Researcher: The target is the chloroplastic 20 kDa chaperonin from Sporadotrichida, possibly a single domain of it. What site does this 87-residue minibinder face?

Target sequence: MLHFKRLAPLANRVLVRKAEPLQKTKGGIIIADVAKHEQFFGEVVQTGPGLLLNNGVFRENVVKVGQTVLLPGYSGQKIKLADENEYYLYRDDDVIGVLEDPAKI

Starting binder: SNRNMVAANLVLKRDGKERKVTLLLWRKDGRSALYLYEQDTGEITARPAELTEEGAREAMRKALAPYEKVTEKLIADLAKAMIEAIN

Folding the sequences together gives this model.
């Protein structure tokens, strides 16, 4: 079994795997932009420990491994690991939100 | 391999303006949903969706109702492609 812990995010960083974009097809599907960098959804695969705040309090990261998140409009720092998958680093506080199961509302 | 989510990026018209729209077909813990995110406005909506072509089509009809020139053919092709990708 291949382990995906090849980068341990430091501080308030979060490692995200973005949703796969639908590939353009010959079937007439309207696909707006094939640029993968406009991907706003992802799954948290690793999270850093958090930040030591100026008041001496250690604030743990809020996002957790396995959560689905909405990302800001920028790409994040791209990281390609040995499994040849692309991952993106974001700051915990730059993640816009965690998507909740709509059936729970 | 199987995925828990797949996204489609579209450019659609709404109120005479082009809008960048992302559809996300998503599953977790035996549940599934369709999310719509409109980048230009920040609007996000969510609704349950069965992971079948018919379930995806129904969810997409509701999600895309505000947009112009969304045909049943577009919805059918998109639902088929997204369902195939998530399985």
């Amino acid at each position: 079994m291949l382990h995906f812990k090849r980068l341990a995010p430091l501080a308030n960083r979060v490692l995200v795997r973005k949703a796969e974009p639908l590939q353009k097809t010959k079937g007439g599907i309207i696909i707006a932009d094939v640029a993968k960098h406009e991907q706003f959804f992802g799954e948290v695969v690793q999270t850093g420990p958090g930040l030591l705040l100026n008041n001496g309090v250690f604030r743990e990261n809020v996002v957790k491994v396995g959560q689905t998140v909405l990302l800001p409009g920028y790409s994040g720092q791209k990281i390609k690991l040995a499994d040849e998958n692309e991952y993106y680093l974001y700051r915990d506080d730059d993640v816009i939100g965690v998507l909740e199961d709509p059936a729970k509302i | 391999s199987n995925r828990n989510m797949v996204a489609a990026n579209l450019v659609l018209k709404r109120d005479g303006k082009e809008r960048k729209v992302t559809l996300l077909l998503w599953r977790k813990d035996g549940r599934s949903a369709l999310y719509l995110y409109e980048q230009d406005t920040g609007e996000i909506t969510a609704r349950p969706a069965e992971l079948t072509e018919e379930g995806a089509r129904e969810a997409m009809r509701k999600a895309l109702a505000p947009y112009e020139k969304v045909t049943e053919k577009l919805i059918a092709d998109l639902a088929k492609a997204m369902i195939e990708a998530i399985n």

Modeller: Mostly strands and loops, mixing hydrophobic and charged side chains. Every structure here is computed, and every effect on binding is predicted from those modelled interfaces rather than measured.

Researcher: In the binder's second helix, Leu74 has no stable contact and Asp77 grazes target Gly27 and Ile29. How would p.Leu74Asp + p.Asp77Glu fare against the start?

Modeller: Likely on par, so the start remains the running best. Asp74 hydrogen-bonds to the backbone of target Gly28 and meets Ile29, without evident benefit.

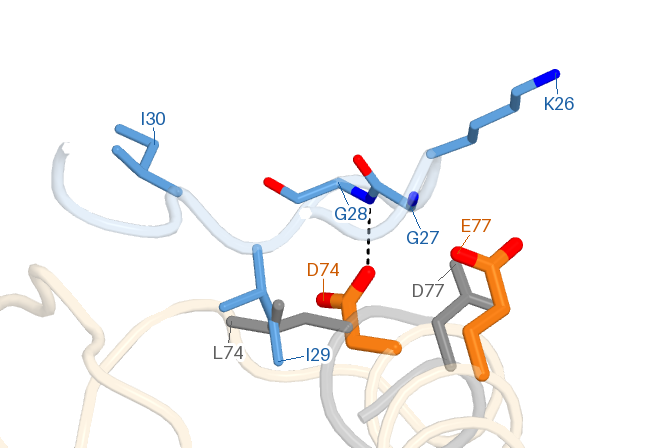
Mutations p.Leu74Asp + p.Asp77Glu appear near target Gly28 and Ile29, with old side chains gray, new ones orange and target residues blue. Dashes in these pictures mark polar contacts in a single prediction; the text follows the consensus of the predictions, so the two can differ.

Researcher: Is p.Asn9Ser + p.Asp77Glu expected to enhance or reduce affinity? Binder Asn9, in the first strand, only skims the target's loop around Ile31.

Modeller: Expected to do neither, so the pair is dropped. Ser9 stays peripheral, Glu77 rests on target Ile29, and binder Met82 leaves target Leu22.

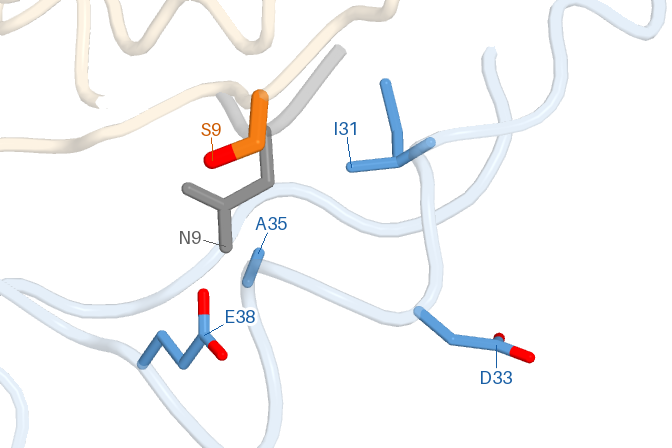
Mutation p.Asn9Ser is shown with target Ile31 and Asp33.

Researcher: In the binder's second strand, Leu24 lies against target Phe41, while Lys28 brushes target Gly66 and Gln67. Does p.Leu24Phe + p.Lys28Arg undermine the running best?

Modeller: Yes, severely, by prediction. No reliable bound arrangement emerges, so crowding by the larger ring is only a guess.

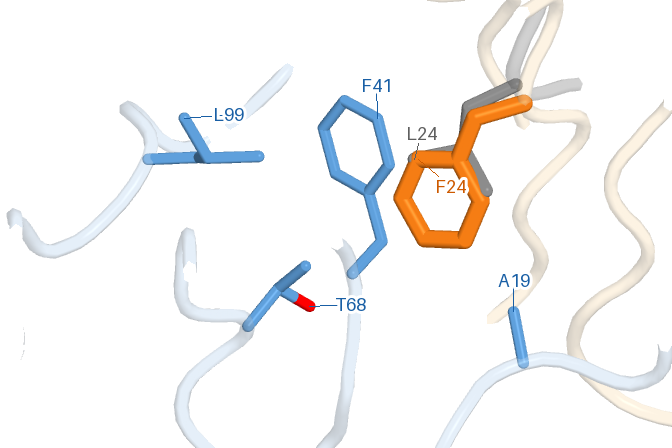
Mutation p.Leu24Phe is shown with target Phe41 and Thr68.

Researcher: How would p.Leu24Arg + p.Ala46Arg fare? It replaces that leucine and a fourth-strand alanine touching target Pro102.

Modeller: Likely far worse, again without a trustworthy placement. Long, charged side chains may suit these nonpolar contacts poorly.

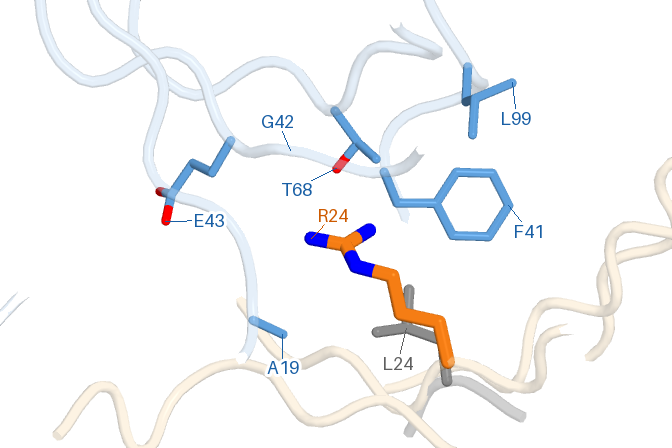
Mutation p.Leu24Arg is shown with target Phe41 and Leu99.

Researcher: Binder Arg3 and Arg31 form salt bridges with target Glu20 and Asp101 respectively, and binder Val11 grazes target Ile30 and Ala32. Should p.Arg3Ile + p.Val11Trp + p.Arg31Glu raise or lower affinity?

Modeller: Neither is expected, and the start stays. Both bridges go and Glu31 sits near the like-charged target Asp101, but Trp11 hydrogen-bonds to target His37, perhaps compensating.

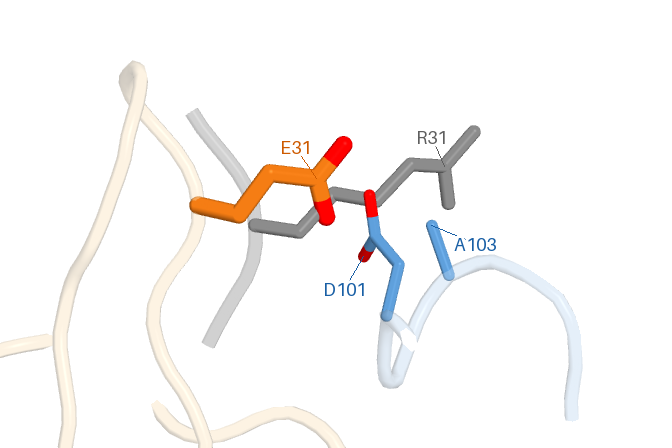
Mutation p.Arg31Glu is shown with target Asp101 and Ala103.

Researcher: The binder's first-strand Met5 nestles against target Ala19, Gly42, Glu43 and Thr68. Does p.Met5Tyr + p.Asp77Pro, also replacing the aspartate near target Ile29, undermine the fit?

Modeller: Yes, it is predicted to. The binder's placement is too uncertain for contacts to explain why; tyrosine may be too bulky, or proline may disrupt the helix.

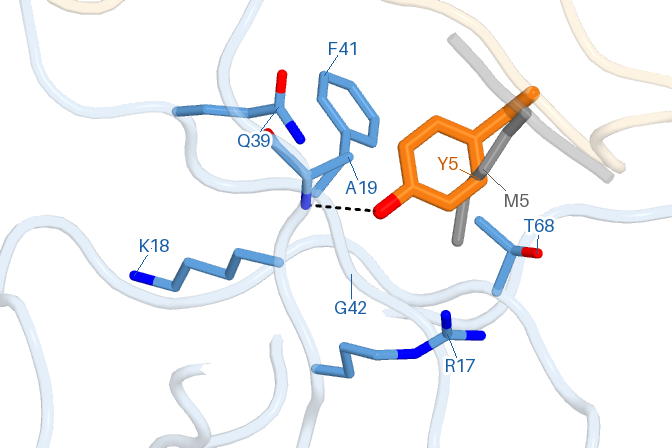
Mutation p.Met5Tyr is shown with target Ala19 and Thr68.

Researcher: How would p.Arg3His + p.Ala81Phe + p.Ala85Phe fare? The loop arginine pairs with target Glu20; in the binder's second helix, Ala81 rests on target Leu22 and Ala85 just reaches it.

Modeller: Likely worse. Phe81 keeps target Leu22 and Phe85 meets target Glu20, but His3 has no lasting partner. The added bulk may fit poorly, though no mutation is isolated.

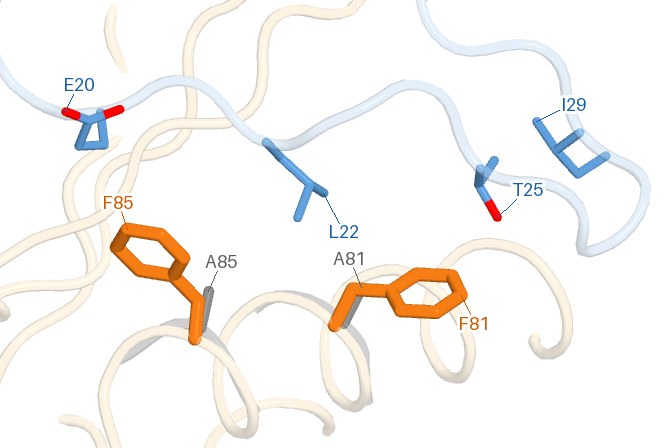
Mutations p.Ala81Phe + p.Ala85Phe are shown with target Glu20 and Leu22.

Researcher: Binder Ala7 makes backbone hydrogen bonds with target Glu20 and Leu22, while binder Leu74 is unengaged. Is p.Ala7Asn + p.Leu74Thr expected to enhance or reduce affinity?

Modeller: Expected to do neither, so it isn't kept. Asn7 adds contact with target Ala19, and Thr74 with target Ile29. The backbone bonds persist, presumably because they need no particular side chain.

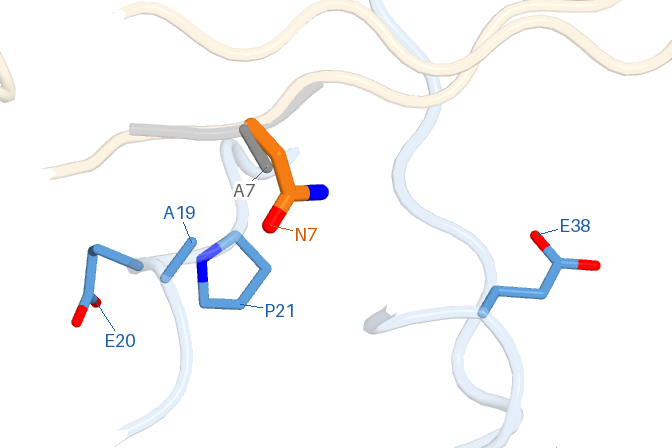
Mutation p.Ala7Asn is shown with target Ala19 and Glu20.

Researcher: In the binder's second strand, Lys20 has no regular partner and Thr22 touches target Phe41. Does p.Lys20Glu + p.Thr22Ser undermine the running best?

Modeller: No, it is predicted to build on it, and takes its place. Ser22 keeps target Phe41, which binder Tyr35 now meets too, and binder Met5 gains a backbone bond with target Glu20. The new glutamate makes no stable contact, so the benefit may be indirect.

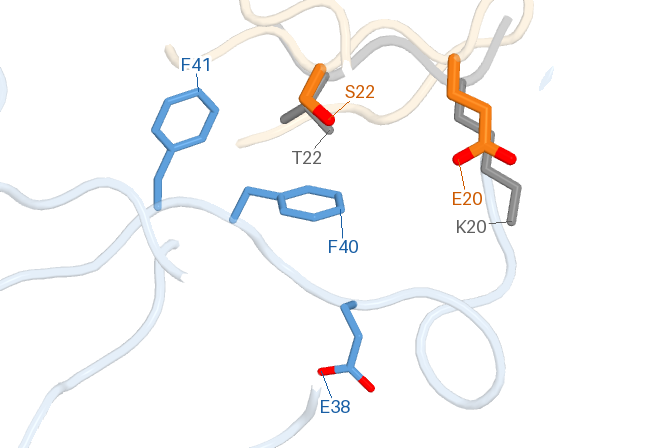
Mutations p.Lys20Glu + p.Thr22Ser are shown with target Phe40 and Phe41.

Researcher: Binder Arg3 still leans on target Glu20, and the binder's third-strand Ser32 is unengaged. How would p.Arg3Lys + p.Ser32Ala fare?

Modeller: Likely far better, and both carry forward. Lys3 disengages and Ala32 merely brushes target Pro102. Binder Trp26 trades its hydrogen bond to target Thr68 for packing against target Leu99 and Pro102, so improved nonpolar contact may be the reason.

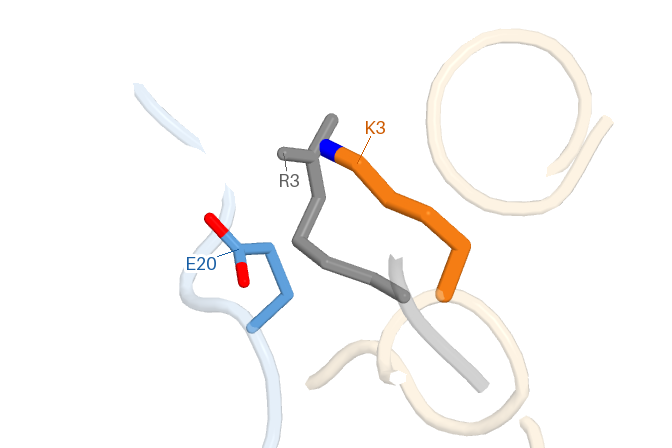
Mutation p.Arg3Lys is shown with target Glu20.

Researcher: Should p.Ile44Leu + p.Met60Leu + p.Ala63Ser raise or lower affinity? The fourth-strand isoleucine skims target Leu99; the other two, in the first helix, have no persistent target contact.

Modeller: It is expected to raise it, giving a new running best. Leu44 only grazes target Leu70 and the others stay unengaged, so direct contacts explain little. Elsewhere, binder Asn2 gains a hydrogen bond to target Glu43, and binder Glu20 meets target His37.

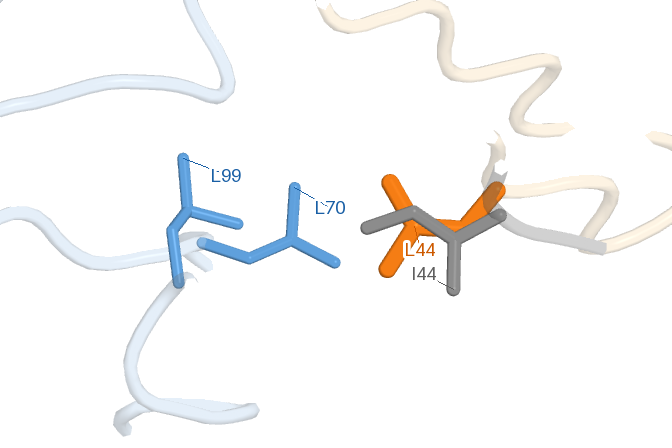
Mutation p.Ile44Leu is shown with target Leu70 and Leu99.

Researcher: Binder Ala8 brushes target Leu22, binder Leu10 touches target Ile31, and the binder's third-strand Tyr37 covers target Phe40, Phe41 and Leu70. Does p.Ala8Val + p.Leu10Asn + p.Tyr37Phe undermine that?

Modeller: Yes, it is predicted to. Val8 packs against target Leu22 and Ile31, and Asn10 bonds to the backbone of target Ile30. However, Phe37 loses target Phe41 and binder Asn9 loses its backbone bond to target Ala32, which may outweigh those gains.

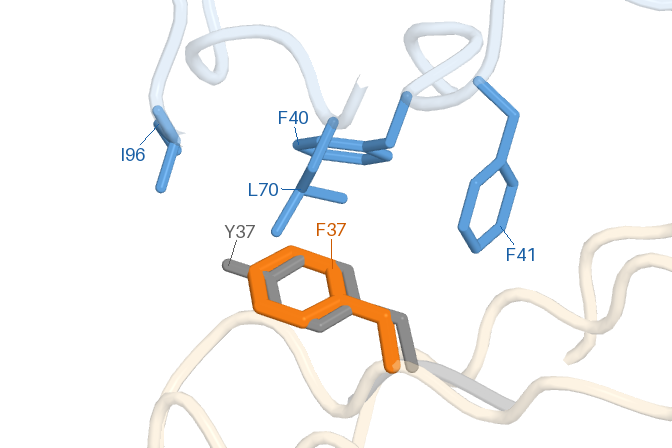
Mutation p.Tyr37Phe is shown with target Phe40, Phe41 and Leu70.

Researcher: How would p.Tyr37Leu + p.Leu78Ala fare, replacing that tyrosine and a second-helix leucine resting on target Ile29?

Modeller: Likely worse. Leu37 retains only target Phe40, and Ala78 scarcely reaches target Ile29. The smaller side chains probably cover too little hydrophobic surface.

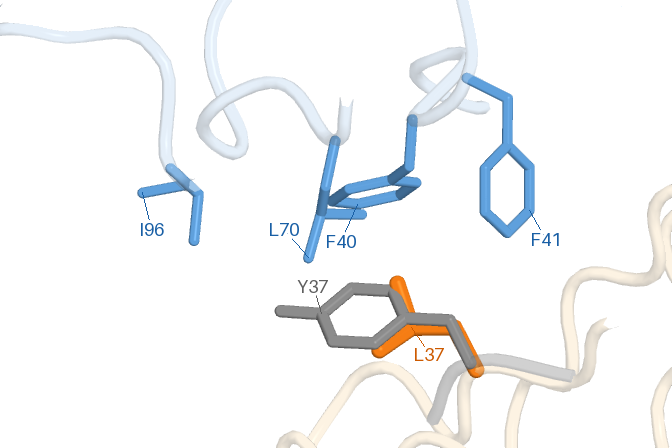
Mutation p.Tyr37Leu is shown with target Phe40, Phe41 and Leu70.

Researcher: Binder Asn9 now hydrogen-bonds to target Ala32 and Gln39 and touches target His37; binder Trp26 spans target Thr68, Asp101 and Pro102. Is p.Asn9Ser + p.Trp26Tyr expected to enhance or reduce affinity?

Modeller: Expected to reduce it greatly. Ser9 loses both bonds, while Tyr26 bonds to target Thr68 but loses Asp101. Serine was tolerated earlier, when the asparagine was little engaged, so either mutation could matter here.

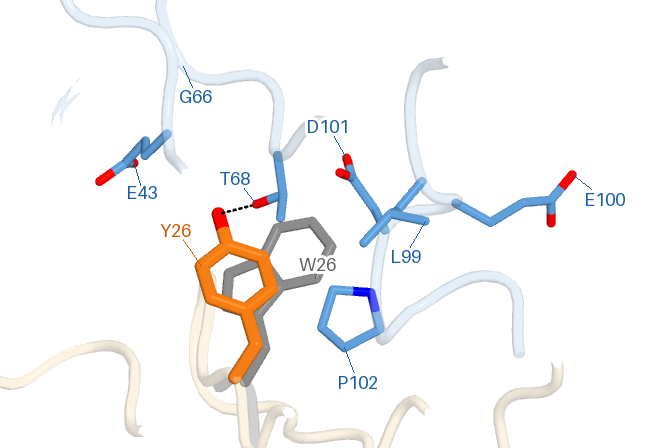
Mutation p.Trp26Tyr is shown with target Thr68, Asp101 and Pro102.

Researcher: Binder Ser22 now skims target Phe40 and Phe41, and binder Leu24 sits on the latter. Does p.Ser22Asn + p.Leu24Lys undermine the running best?

Modeller: Yes, the predicted loss is large, despite hydrogen bonds from Asn22 to the backbone of target Phe40 and from Lys24 to target Thr68. Burying a charge beside target Phe41 may cost more than they return.

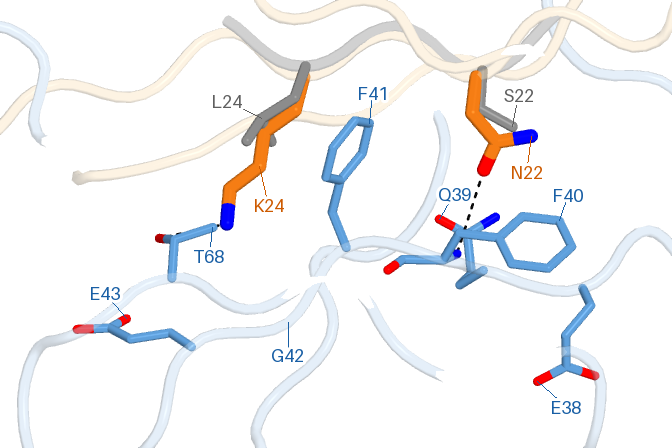
Mutations p.Ser22Asn + p.Leu24Lys are shown with target Phe40, Phe41 and Thr68.

Researcher: Binder Ala32 grazes target Pro102, and binder Ala33 fits against target Pro102 and Ile105. How would p.Ala32Asn + p.Ala33Ile fare?

Modeller: Likely far worse. Asn32 finds no partner, Ile33 loses target Ile105, and binder Trp26 leaves target Asp101 and Pro102. Extra bulk may push the target's tail away.

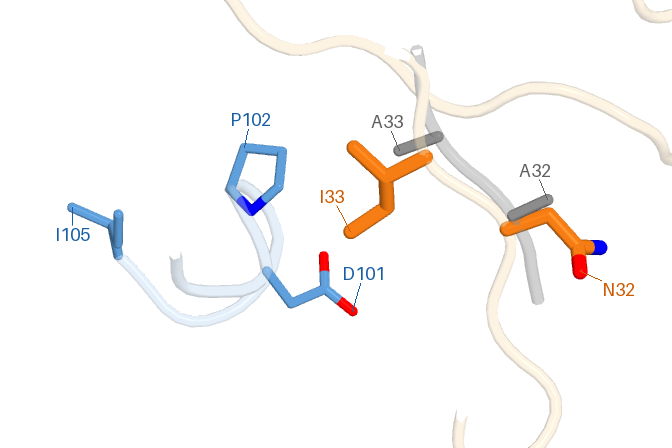
Mutations p.Ala32Asn + p.Ala33Ile are shown with target Pro102 and Ile105.

Researcher: The binder's fourth-strand Pro48 touches target Ile105, and binder Leu74 now meets target Ile29. Should p.Pro48Leu + p.Leu74Ile raise or lower affinity?

Modeller: It is expected to lower it sharply. Ile74 keeps its partner, but Leu48 shifts to target Pro102 and Ala103, and binder Lys28 loses a salt bridge with target Asp101. A disturbed fit along the tail is plausible.

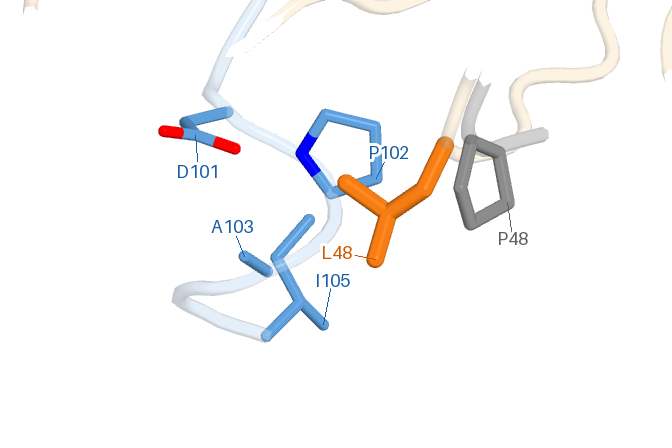
Mutation p.Pro48Leu is shown with target Pro102, Ala103 and Ile105.

Researcher: Which design is best overall?

Modeller: The variant carrying p.Arg3Lys + p.Lys20Glu + p.Thr22Ser + p.Ser32Ala + p.Ile44Leu + p.Met60Leu + p.Ala63Ser. It is predicted to bind far better than the start, with a confidently modelled interface.

Its sequence: SNKNMVAANLVLKRDGKEREVSLLLWRKDGRAALYLYEQDTGELTARPAELTEEGAREALRKSLAPYEKVTEKLIADLAKAMIEAIN

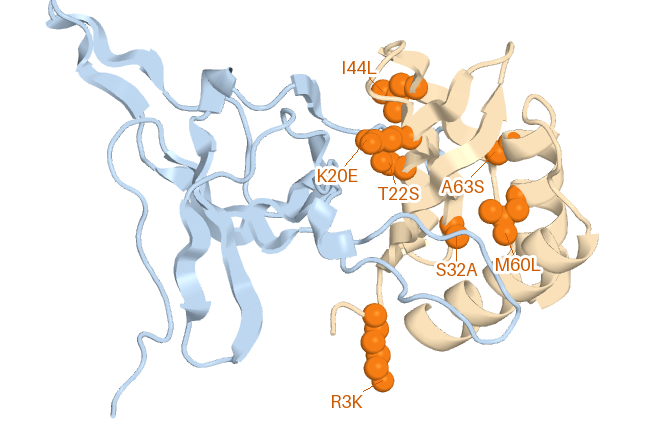
The final complex shows the target in pale blue, the binder in pale orange and the changed side chains as orange spheres.

Researcher: What does this target want from a binder?

Modeller: The predictions favor hydrophobic cover for target Phe40, Phe41, Leu70 and Leu99, supplied by binder Leu24, Tyr35 and Tyr37. The target's tail, Asp101 to Ile105, suits the binder's broad Trp26, positive Lys28 and compact Ala33 and Pro48. Binder Ala7 and Asn9 provide backbone pairing, binder Met5 lies on target Ala19 and Thr68, and binder Leu74 and Leu78 cover target Ile29.

The predicted gains come from mostly modest changes around or away from that core. The predictions disfavor charge or an aromatic ring at binder position 24, trimming Tyr37 or Trp26, and added bulk facing the tail. Since the mutations come in groups, each preference remains an inference.